# Editing a minibinder against the N-terminal domain of DjlA

Our target was a bacterial protein annotated as containing the N-terminal domain of the co-chaperone DjlA. The site was a largely helical surface with an adjoining loop, where nonpolar side chains lay beside several acidic ones. Every structure and every verdict on binding here came from computation, with nothing measured.

The target sequence: MDIGLNGFSAAQQRALLELLVLAMYADGHLTTIEDEQLQKLLTAFGHTEEFDRQREFDAAVTRMRPFAQSIQKAKEQALLLADAFTTRSQQKQVYGAVQQMMTSDQHVSSWESTLLSELGLKFRM

The starting binder, of 68 residues: MESQKEILARLKRFLKFIEFLADSDEKRERYEELKEILKKNKYISEEEAEEIYEFIEDVEKSYREKKR

The two are predicted to dock like this:
């Protein structure tokens, strides 16, 4: 993951991870490429040990489970999480991370296009 | 090549994520992919993989009962 993540608070880091988990929920797949991107993200947030990265991933999935009742609910929660990112720079980095995650397998579903489009509208991109 | 511990950690994350998904044929396919990865990684001991195998077996049993 090539995004610059300096300046994200712990709460913003958690929100970004949760947003990405919900994005992958609607895609229905966690690939090796996507997992590697998440591990790089968690390392960039300072989780240099495998155990810590595992704990953070597991916690994020558990926290998002109530919103995994439908694709629509997952999308609604993802857009609410996006409210945590208040500067243009942060919003640009978040949008880029979601875009990179969704296009890493070279196929973009109509749902992925819809989430990116709605996120872009929220961030005025 | 990834270390045995790194491969096992990735498989545990895949399992955690699969539990997150709604029941579907796609979810079933993800379980089959996980089983194939475990078979190909002969260096992972059954003790280290026990949690993953037990969960897969439980989900497969539940899935078969639903498809009847």
């Amino acid at each position: 993951m090539d995004i610059g993540l300096n300046g994200f608070s712990a709460a913003q880091q958690r929100a970004l991870l949760e947003l990405l988990v919900l994005a992958m929920y609607a895609d229905g797949h966690l690939t090796t490429i996507e997992d590697e991107q998440l591990q790089k993200l968690l390392t960039a947030f300072g989780h240099t040990e495998e155990f810590d990265r595992q704990r953070e991933f597991d916690a994020a999935v558990t926290r998002m489970r109530p919103f995994a009742q439908s694709i629509q609910k997952a999308k609604e929660q993802a857009l609410l999480l996006a409210d945590a990112f208040t500067t243009r720079s942060q919003q640009k980095q978040v949008y880029g991370a979601v875009q990179q995650m969704m296009t890493s397998d070279q196929h973009v579903s109509s749902w992925e296009s819809t989430l990116l489009s709605e996120l872009g509208l929220k961030f005025r991109m | 090549m990834e270390s045995q511990k790194e491969i096992l950690a990735r498989l545990k994350r895949f399992l955690k994520f699969i539990e997150f998904l709604a029941d579907s044929d796609e979810k079933r396919e993800r379980y089959e992919e996980l089983k194939e990865i475990l078979k190909k990684n002969k260096y992972i001991s059954e003790e280290e993989a026990e949690e993953i195998y037990e969960f897969i077996e439980d989900v497969e049993k539940s899935y078969r009962e639903k498809k009847r």

The binder lay against the site mainly through its first helix. Each round edited the best design so far, which we will call the parent. Residues belong to the binder unless marked as the target's.

Round 1. We began in the third helix with Glu60Met and Tyr63Trp, where neither old residue kept steady contact with the target. The predicted affinity far exceeded the parent's. The binder shifted, and Met60 settled on the target's Gly28 and His29, while Trp63 lay against target Gln69 and Ser70 and hydrogen-bonded to the backbone of target Tyr25. The third helix probably helped by covering more surface, though we could not divide the credit. This became the parent.

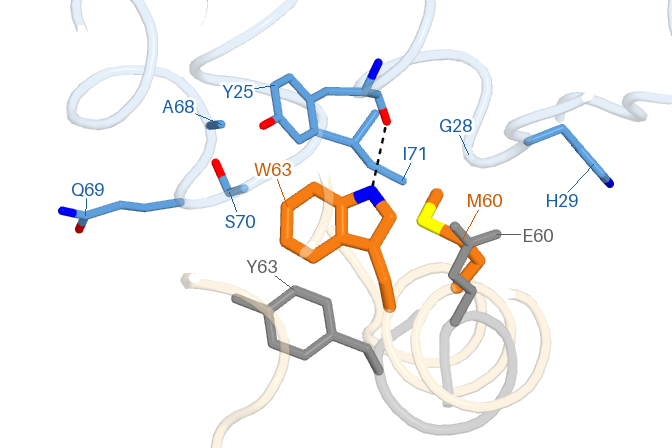
Glu60Met and Tyr63Trp near target Tyr25, Gly28, His29 and Gln69, with the old binder laid onto the new pose, old side chains gray, new ones orange and target residues blue. Throughout, dashed lines are the polar contacts of just the one model drawn; the text counts only contacts that most of the models share.

Round 2. Next came Arg13Met and Phe20Ile, in the first helix. Arg13 had formed a salt bridge with target Asp35, hydrogen-bonded to target Gln54 and leaned on target Gln39 and Phe57, while Phe20 rested on target Arg65. Against the parent, the pair likely lost on binding by a wide margin. The model could no longer place the binder reliably. Methionine cannot form arginine's salt bridge, which suggested a cause without excluding Ile20. We kept the parent.

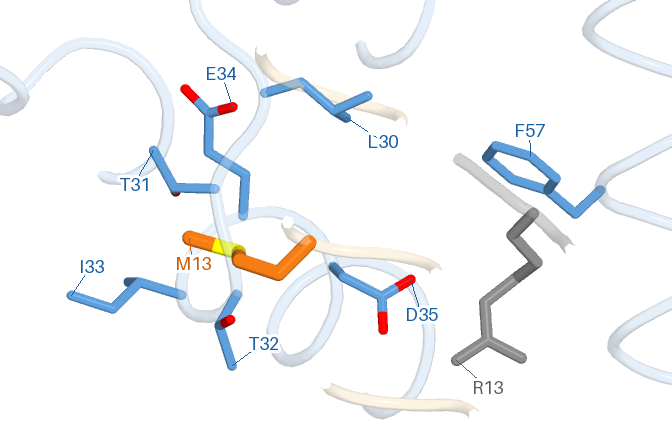
Arg13Met, laid onto the parent's pose, near target Asp35 and Phe57.

Round 3. The edits were Leu21Gln and Arg68Asn. Leu21 had sat against target Tyr25, and Arg68, the last residue, only grazed target Ile71 and Gln72. What happened to predicted binding was that it went down. Gln21 scarcely reached that tyrosine, Asn68 brushed target Ser110, and Trp63 lost its hydrogen bond. A polar amide was probably a poorer neighbor for the aromatic ring than leucine, though Asn68 may have contributed. The parent stayed.

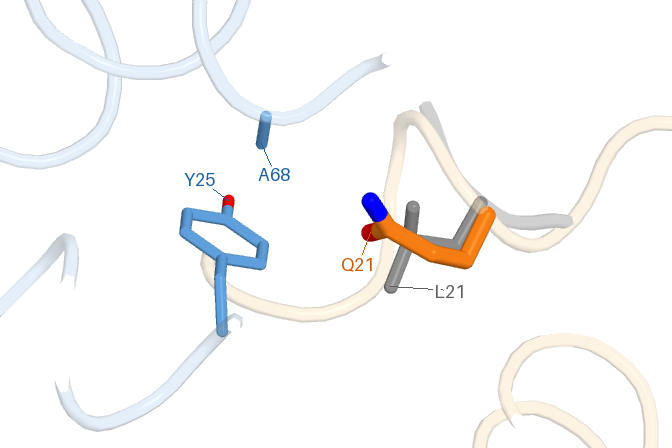
Leu21Gln near target Tyr25 and Ala68.

Round 4. Here we had Arg10His and Arg68Thr. Arg10 had lain on target Thr32 and formed salt bridges with target Asp35 and Glu36, while Arg68 was at the fringe. Relative to the parent, the modelled interaction became much weaker. His10 reached only target Asp35, with a hydrogen bond, and Thr68 had no lasting contact. Short and mostly uncharged, histidine seemed ill suited to this acidic patch, although we had again removed Arg68 as well. Both edits were dropped.

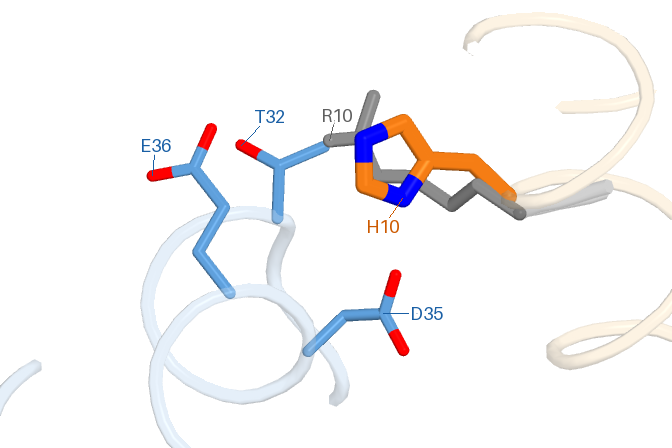
Arg10His beside target Thr32, Asp35 and Glu36.

Round 5. This round paired Phe20Val with Lys67Arg. Phe20 had rested on target Arg65, and Lys67 had no regular partner. There was reason to expect stronger binding than the parent's. Val20 touched target Tyr25 and Arg65, and its backbone hydrogen-bonded to target Gln69. Arg67 lay on target Trp111 and hydrogen-bonded to the backbone of target Tyr25 and Ala26. Trp63 lost its hydrogen bond but also reached target Trp111. A closer fit at position 20, new packing on that tryptophan, or both could explain the gain. This became the parent.

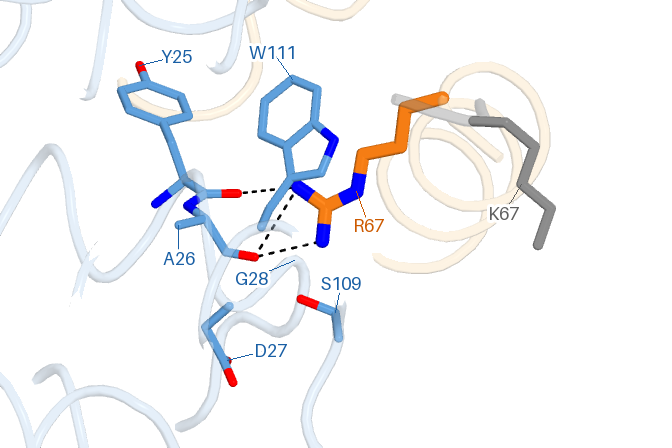
Lys67Arg near target Tyr25, Ala26 and Trp111.

Round 6. We turned to Lys5Val and Tyr53Glu. Lys5 had no steady contact, and Tyr53 just brushed target Thr32. In this model, the binder appeared no better or worse at binding. Neither new residue engaged the target, suggesting both positions were peripheral, although Arg10 lost its salt bridge to target Asp35. The parent was retained.

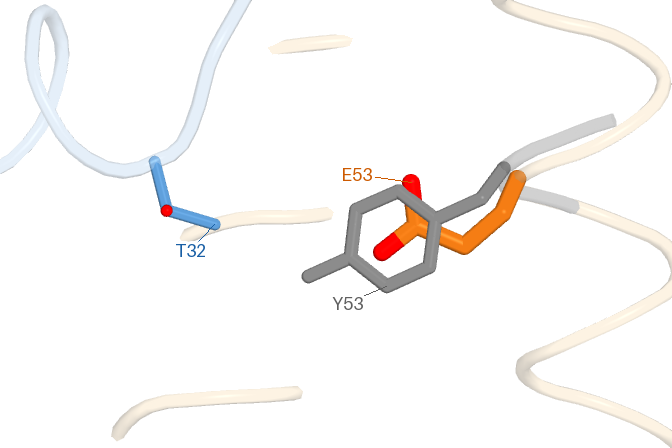
Tyr53Glu near target Thr32.

Round 7. The edits were Lys16Phe and Arg28Tyr. Lys16 had lain across target Asp58 and Val61 and hydrogen-bonded to target Thr62, close to the like charge of target Arg65. Arg28, in the second helix, made no steady contact. The predicted affinity trailed far behind the parent's. Phe16 still covered target Asp58 and Val61, and Tyr28 found no partner, but the backbones of Ala9, Phe17 and Val20 lost hydrogen bonds to the target. The first helix seemed less well seated, though the contacts did not reveal which edit was responsible. We kept the parent.

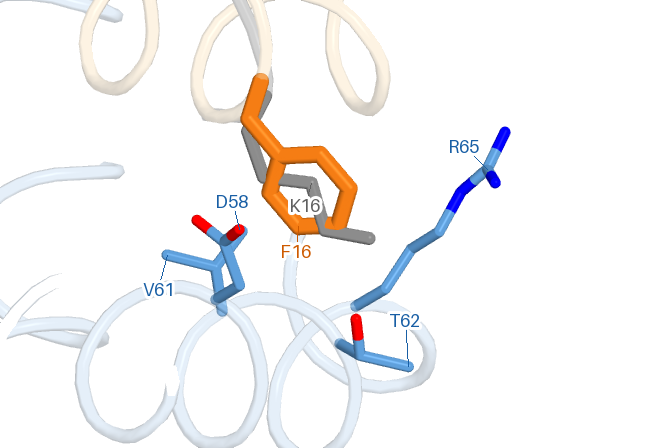
Lys16Phe among target Asp58, Val61, Thr62 and Arg65.

Round 8. Lys5Val returned with Ala22Leu, in the loop after the first helix. Neither old residue had held on to the target. Against the parent, the pair likely tied on binding. Val5 merely grazed target Glu50 and Leu22 made no steady contact, so the added nonpolar surface presumably had little to cover. Neither was carried forward.

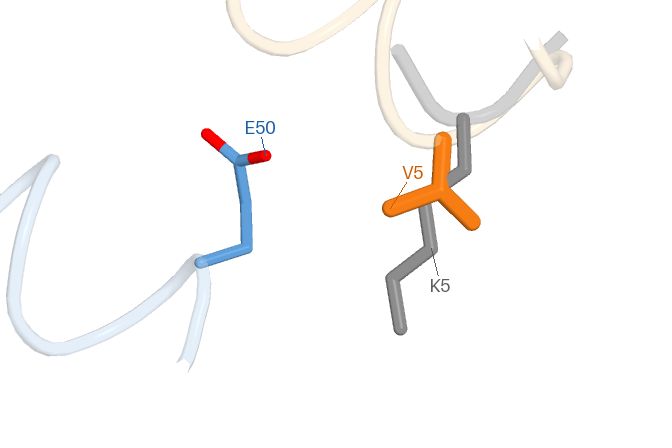
Lys5Val near target Glu50.

Round 9. Now Lys16Phe came with Glu47Lys. Lys16 had touched target Asp58, Val61 and Thr62, while Glu47 lay outside the interface. Predicted binding stayed put. Phe16 rested on target Asp58, Val61 and Arg65, and Lys47 engaged nothing. Extra packing and relief from charge repulsion may have offset the lost hydrogen bond. This cast suspicion on Arg28Tyr, or its combination with Phe16, in round 7. The parent stood.

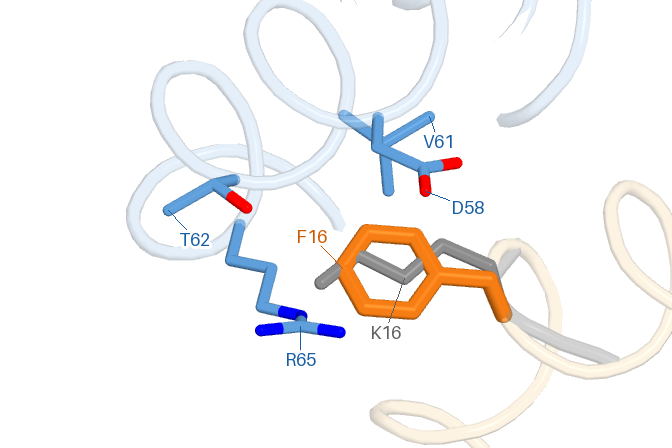
Lys16Phe near target Asp58, Val61, Thr62 and Arg65.

Round 10. We then had Lys5Val with Lys66Arg. Lys5 was free of the target, and Lys66 only skimmed target Gln69. Relative to the parent, the computed interaction was neither stronger nor weaker. Arg66 hydrogen-bonded to that glutamine, while Val5 had no partner. A hydrogen bond at the rim may add little, since water can serve equally well. We kept the parent.

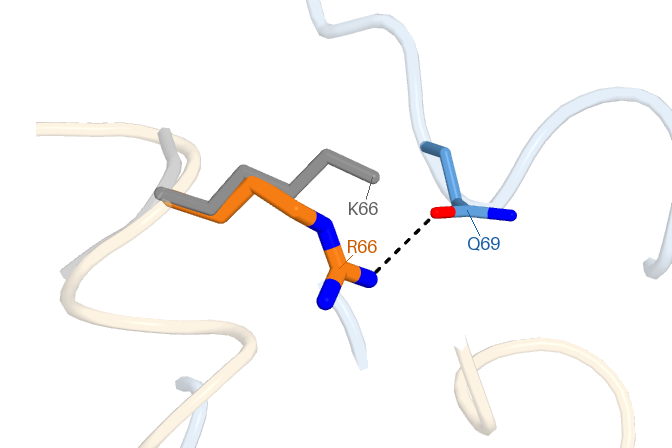
Lys66Arg beside target Gln69.

Round 11. This round combined Lys16Phe and Lys66Arg, replacing the lysines that met target Asp58, Val61 and Thr62 and brushed target Gln69, respectively. There was reason to expect about the same binding as the parent's. Phe16 covered target Asp58, Val61 and Arg65, adding a backbone hydrogen bond to the last, and Arg66 again bonded to target Gln69. Both changes looked like even trades, and neither was adopted.

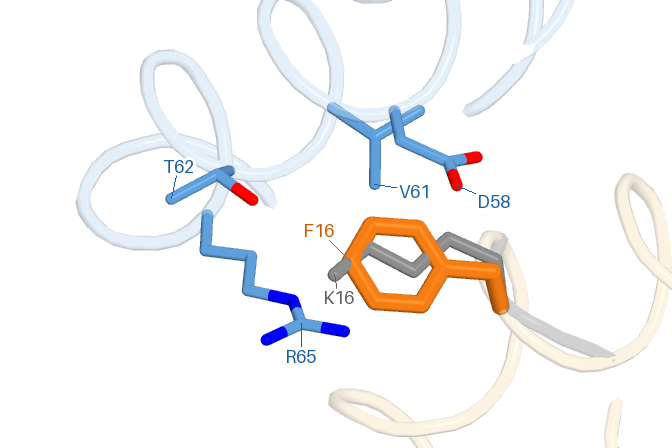
Lys16Phe with target Asp58, Val61, Thr62 and Arg65.

Round 12. Next were Val20Ala and Ile44Val. Val20 had touched target Tyr25 and Arg65 and bonded through its backbone to target Gln69, while Ile44 sat in a loop off the interface. In this model, the binder appeared far worse at binding. Ala20 kept the packing partners but lost the hydrogen bond, the pose moved, and Ala9 and Phe17 lost their backbone bonds too. Alanine may have been too small to hold the helix in position, or Val44 may have loosened the binder's own fold. The parent stayed.

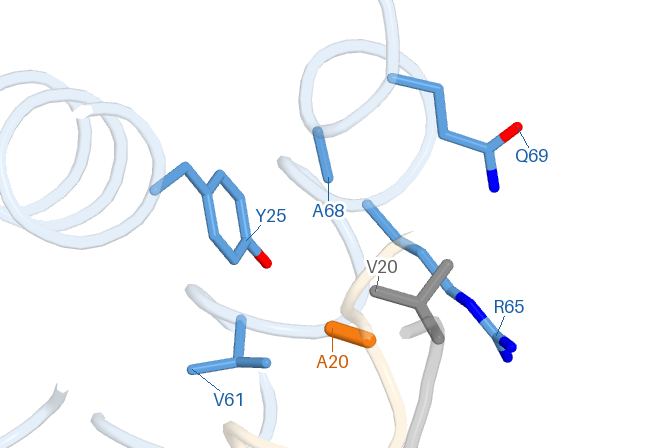
Val20Ala near target Tyr25, Arg65 and Gln69.

Round 13. The edits were Phe14Trp and Lys16Arg. Phe14 had nestled against target Leu30, Thr31 and Asp35, and Lys16 against target Asp58, Val61 and Thr62. The predicted affinity fell short of the parent's. Trp14 exchanged target Asp35 for Thr32, and Arg10 lost its bridge to that aspartate. Arg16 no longer lay on target Asp58 and remained close to target Arg65. The larger ring may have fitted less well, but we could not separate the edits. Both were dropped.

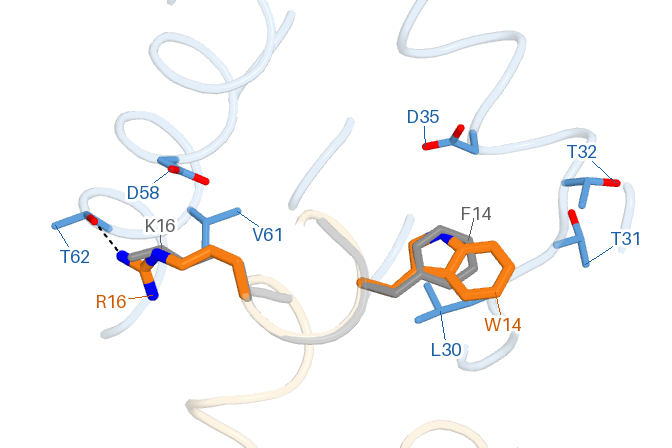
Phe14Trp and Lys16Arg near target Leu30, Thr31, Thr32, Asp35, Asp58, Val61 and Thr62.

Round 14. The same positions received Phe14Ala and Lys16Val, removing the ring beside target Leu30 and the amine beside target Thr62. Against the parent, the pair likely lost heavily on binding. Ala14 hardly reached target Leu30, whereas Val16 still covered target Asp58 and Val61 and gained a backbone hydrogen bond to target Arg65. Since position 16 had tolerated losing its charge, the missing ring was the likelier cause. We kept the parent.

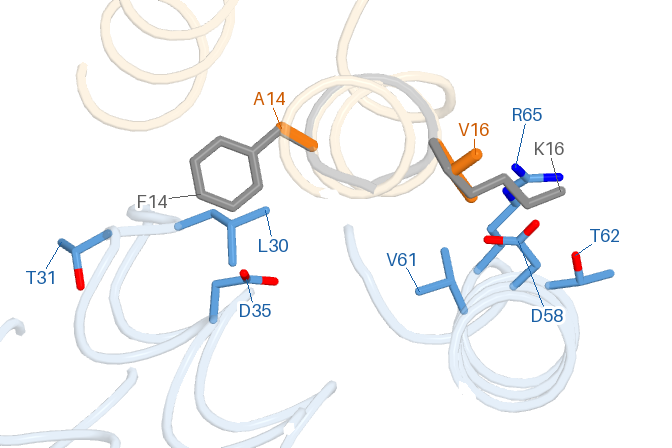
Phe14Ala and Lys16Val near target Leu30, Thr31, Asp35, Asp58 and Val61.

Round 15. Arg13Met was now paired with Phe17Leu. In this parent, Arg13 had bridged target Asp35 and Glu50, and Phe17 had lain among target Met24, Tyr25, Leu30 and Phe57. Predicted binding went down sharply. No dependable arrangement of the complex emerged. Both designs containing Met13 had behaved this way, pointing to the arginine as an anchor, though losing Phe17's ring could also have mattered. The parent stood.

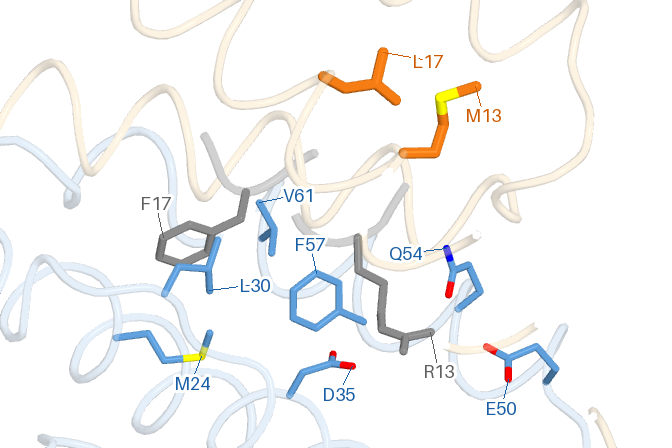
Arg13Met and Phe17Leu, laid onto the parent's pose, near target Met24, Leu30, Asp35, Glu50 and Phe57.

Round 16. Here we had Lys66Leu and Arg67Met. Lys66 had grazed target Gln69, while Arg67 lay on target Trp111 and bonded to the backbone of target Tyr25 and Ala26. Relative to the parent, the modelled interaction was about as strong. Leu66 had no steady contact, and Met67 rested on target Ala26 and Trp111. Trp63 regained its hydrogen bond as Val20 lost its own. Arg67's hydrogen bonds thus seemed replaceable, perhaps because methionine still reached the tryptophan. The parent was retained.

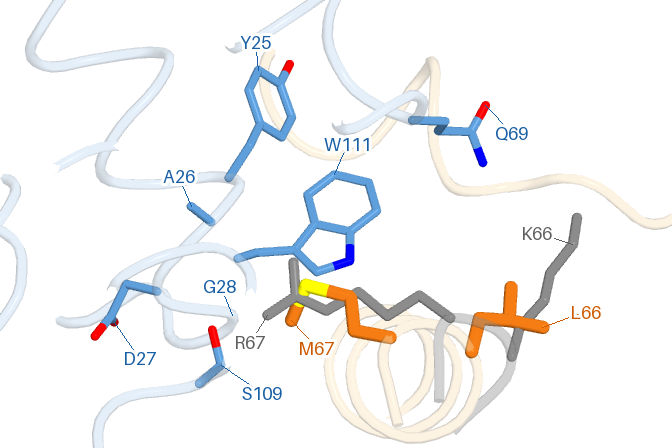
Lys66Leu and Arg67Met near target Tyr25, Ala26, Gln69 and Trp111.

Round 17. The edits were Tyr31His and Leu34Phe, in the second helix, where neither old residue had engaged the target. There was reason to expect no real change in binding. The new residues also stayed clear of it, which probably explained the tie, although Phe14 lost contact with target Thr31. We kept the parent.

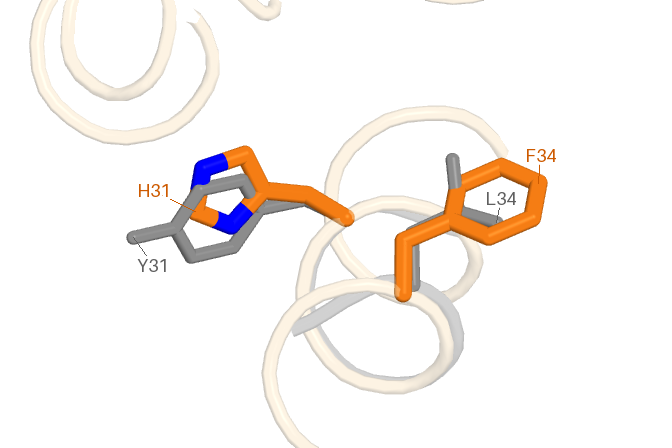
Tyr31His and Leu34Phe, with no target residue close enough to be drawn.

The best design was therefore that of round 5, carrying Phe20Val, Glu60Met, Tyr63Trp and Lys67Arg. It was predicted to bind far better than the starting binder, with a confidently modelled interface.

Its sequence: MESQKEILARLKRFLKFIEVLADSDEKRERYEELKEILKKNKYISEEEAEEIYEFIEDVMKSWREKRR

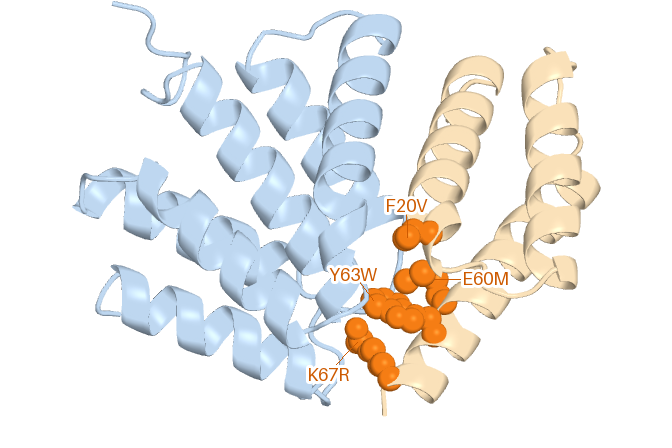
The whole final complex, with the target pale blue, the binder pale orange and side chains that differ from the start as orange spheres.

So what did this target want? With the caution that edits always came in pairs, the predictions favored arginines at positions 10 and 13, long enough to reach the target's Asp35, Glu36 and Glu50. They favored phenylalanines at 14 and 17, over the surface around target Leu30, with valine at 20 and leucine at 21 against target Tyr25. In the third helix, they favored Met60 on the target's Gly28 and His29, and Trp63 with a long side chain at 67, arginine or methionine, on target Trp111. Arg64 also bonded to the backbone of target Gly28, and Glu19 paired with target Arg65, though neither was edited.

Position 16 accepted lysine or phenylalanine, while edits at 5, 22, 31, 34, 47, 53 and 66 made little predicted difference. The predictions argued against removing either anchoring arginine, enlarging or shrinking Phe14, cutting position 20 down to alanine or making position 21 polar. They also advised care with Arg28, Ile44 and Arg68, which had little or no contact with the target but were changed only in designs predicted to bind more weakly.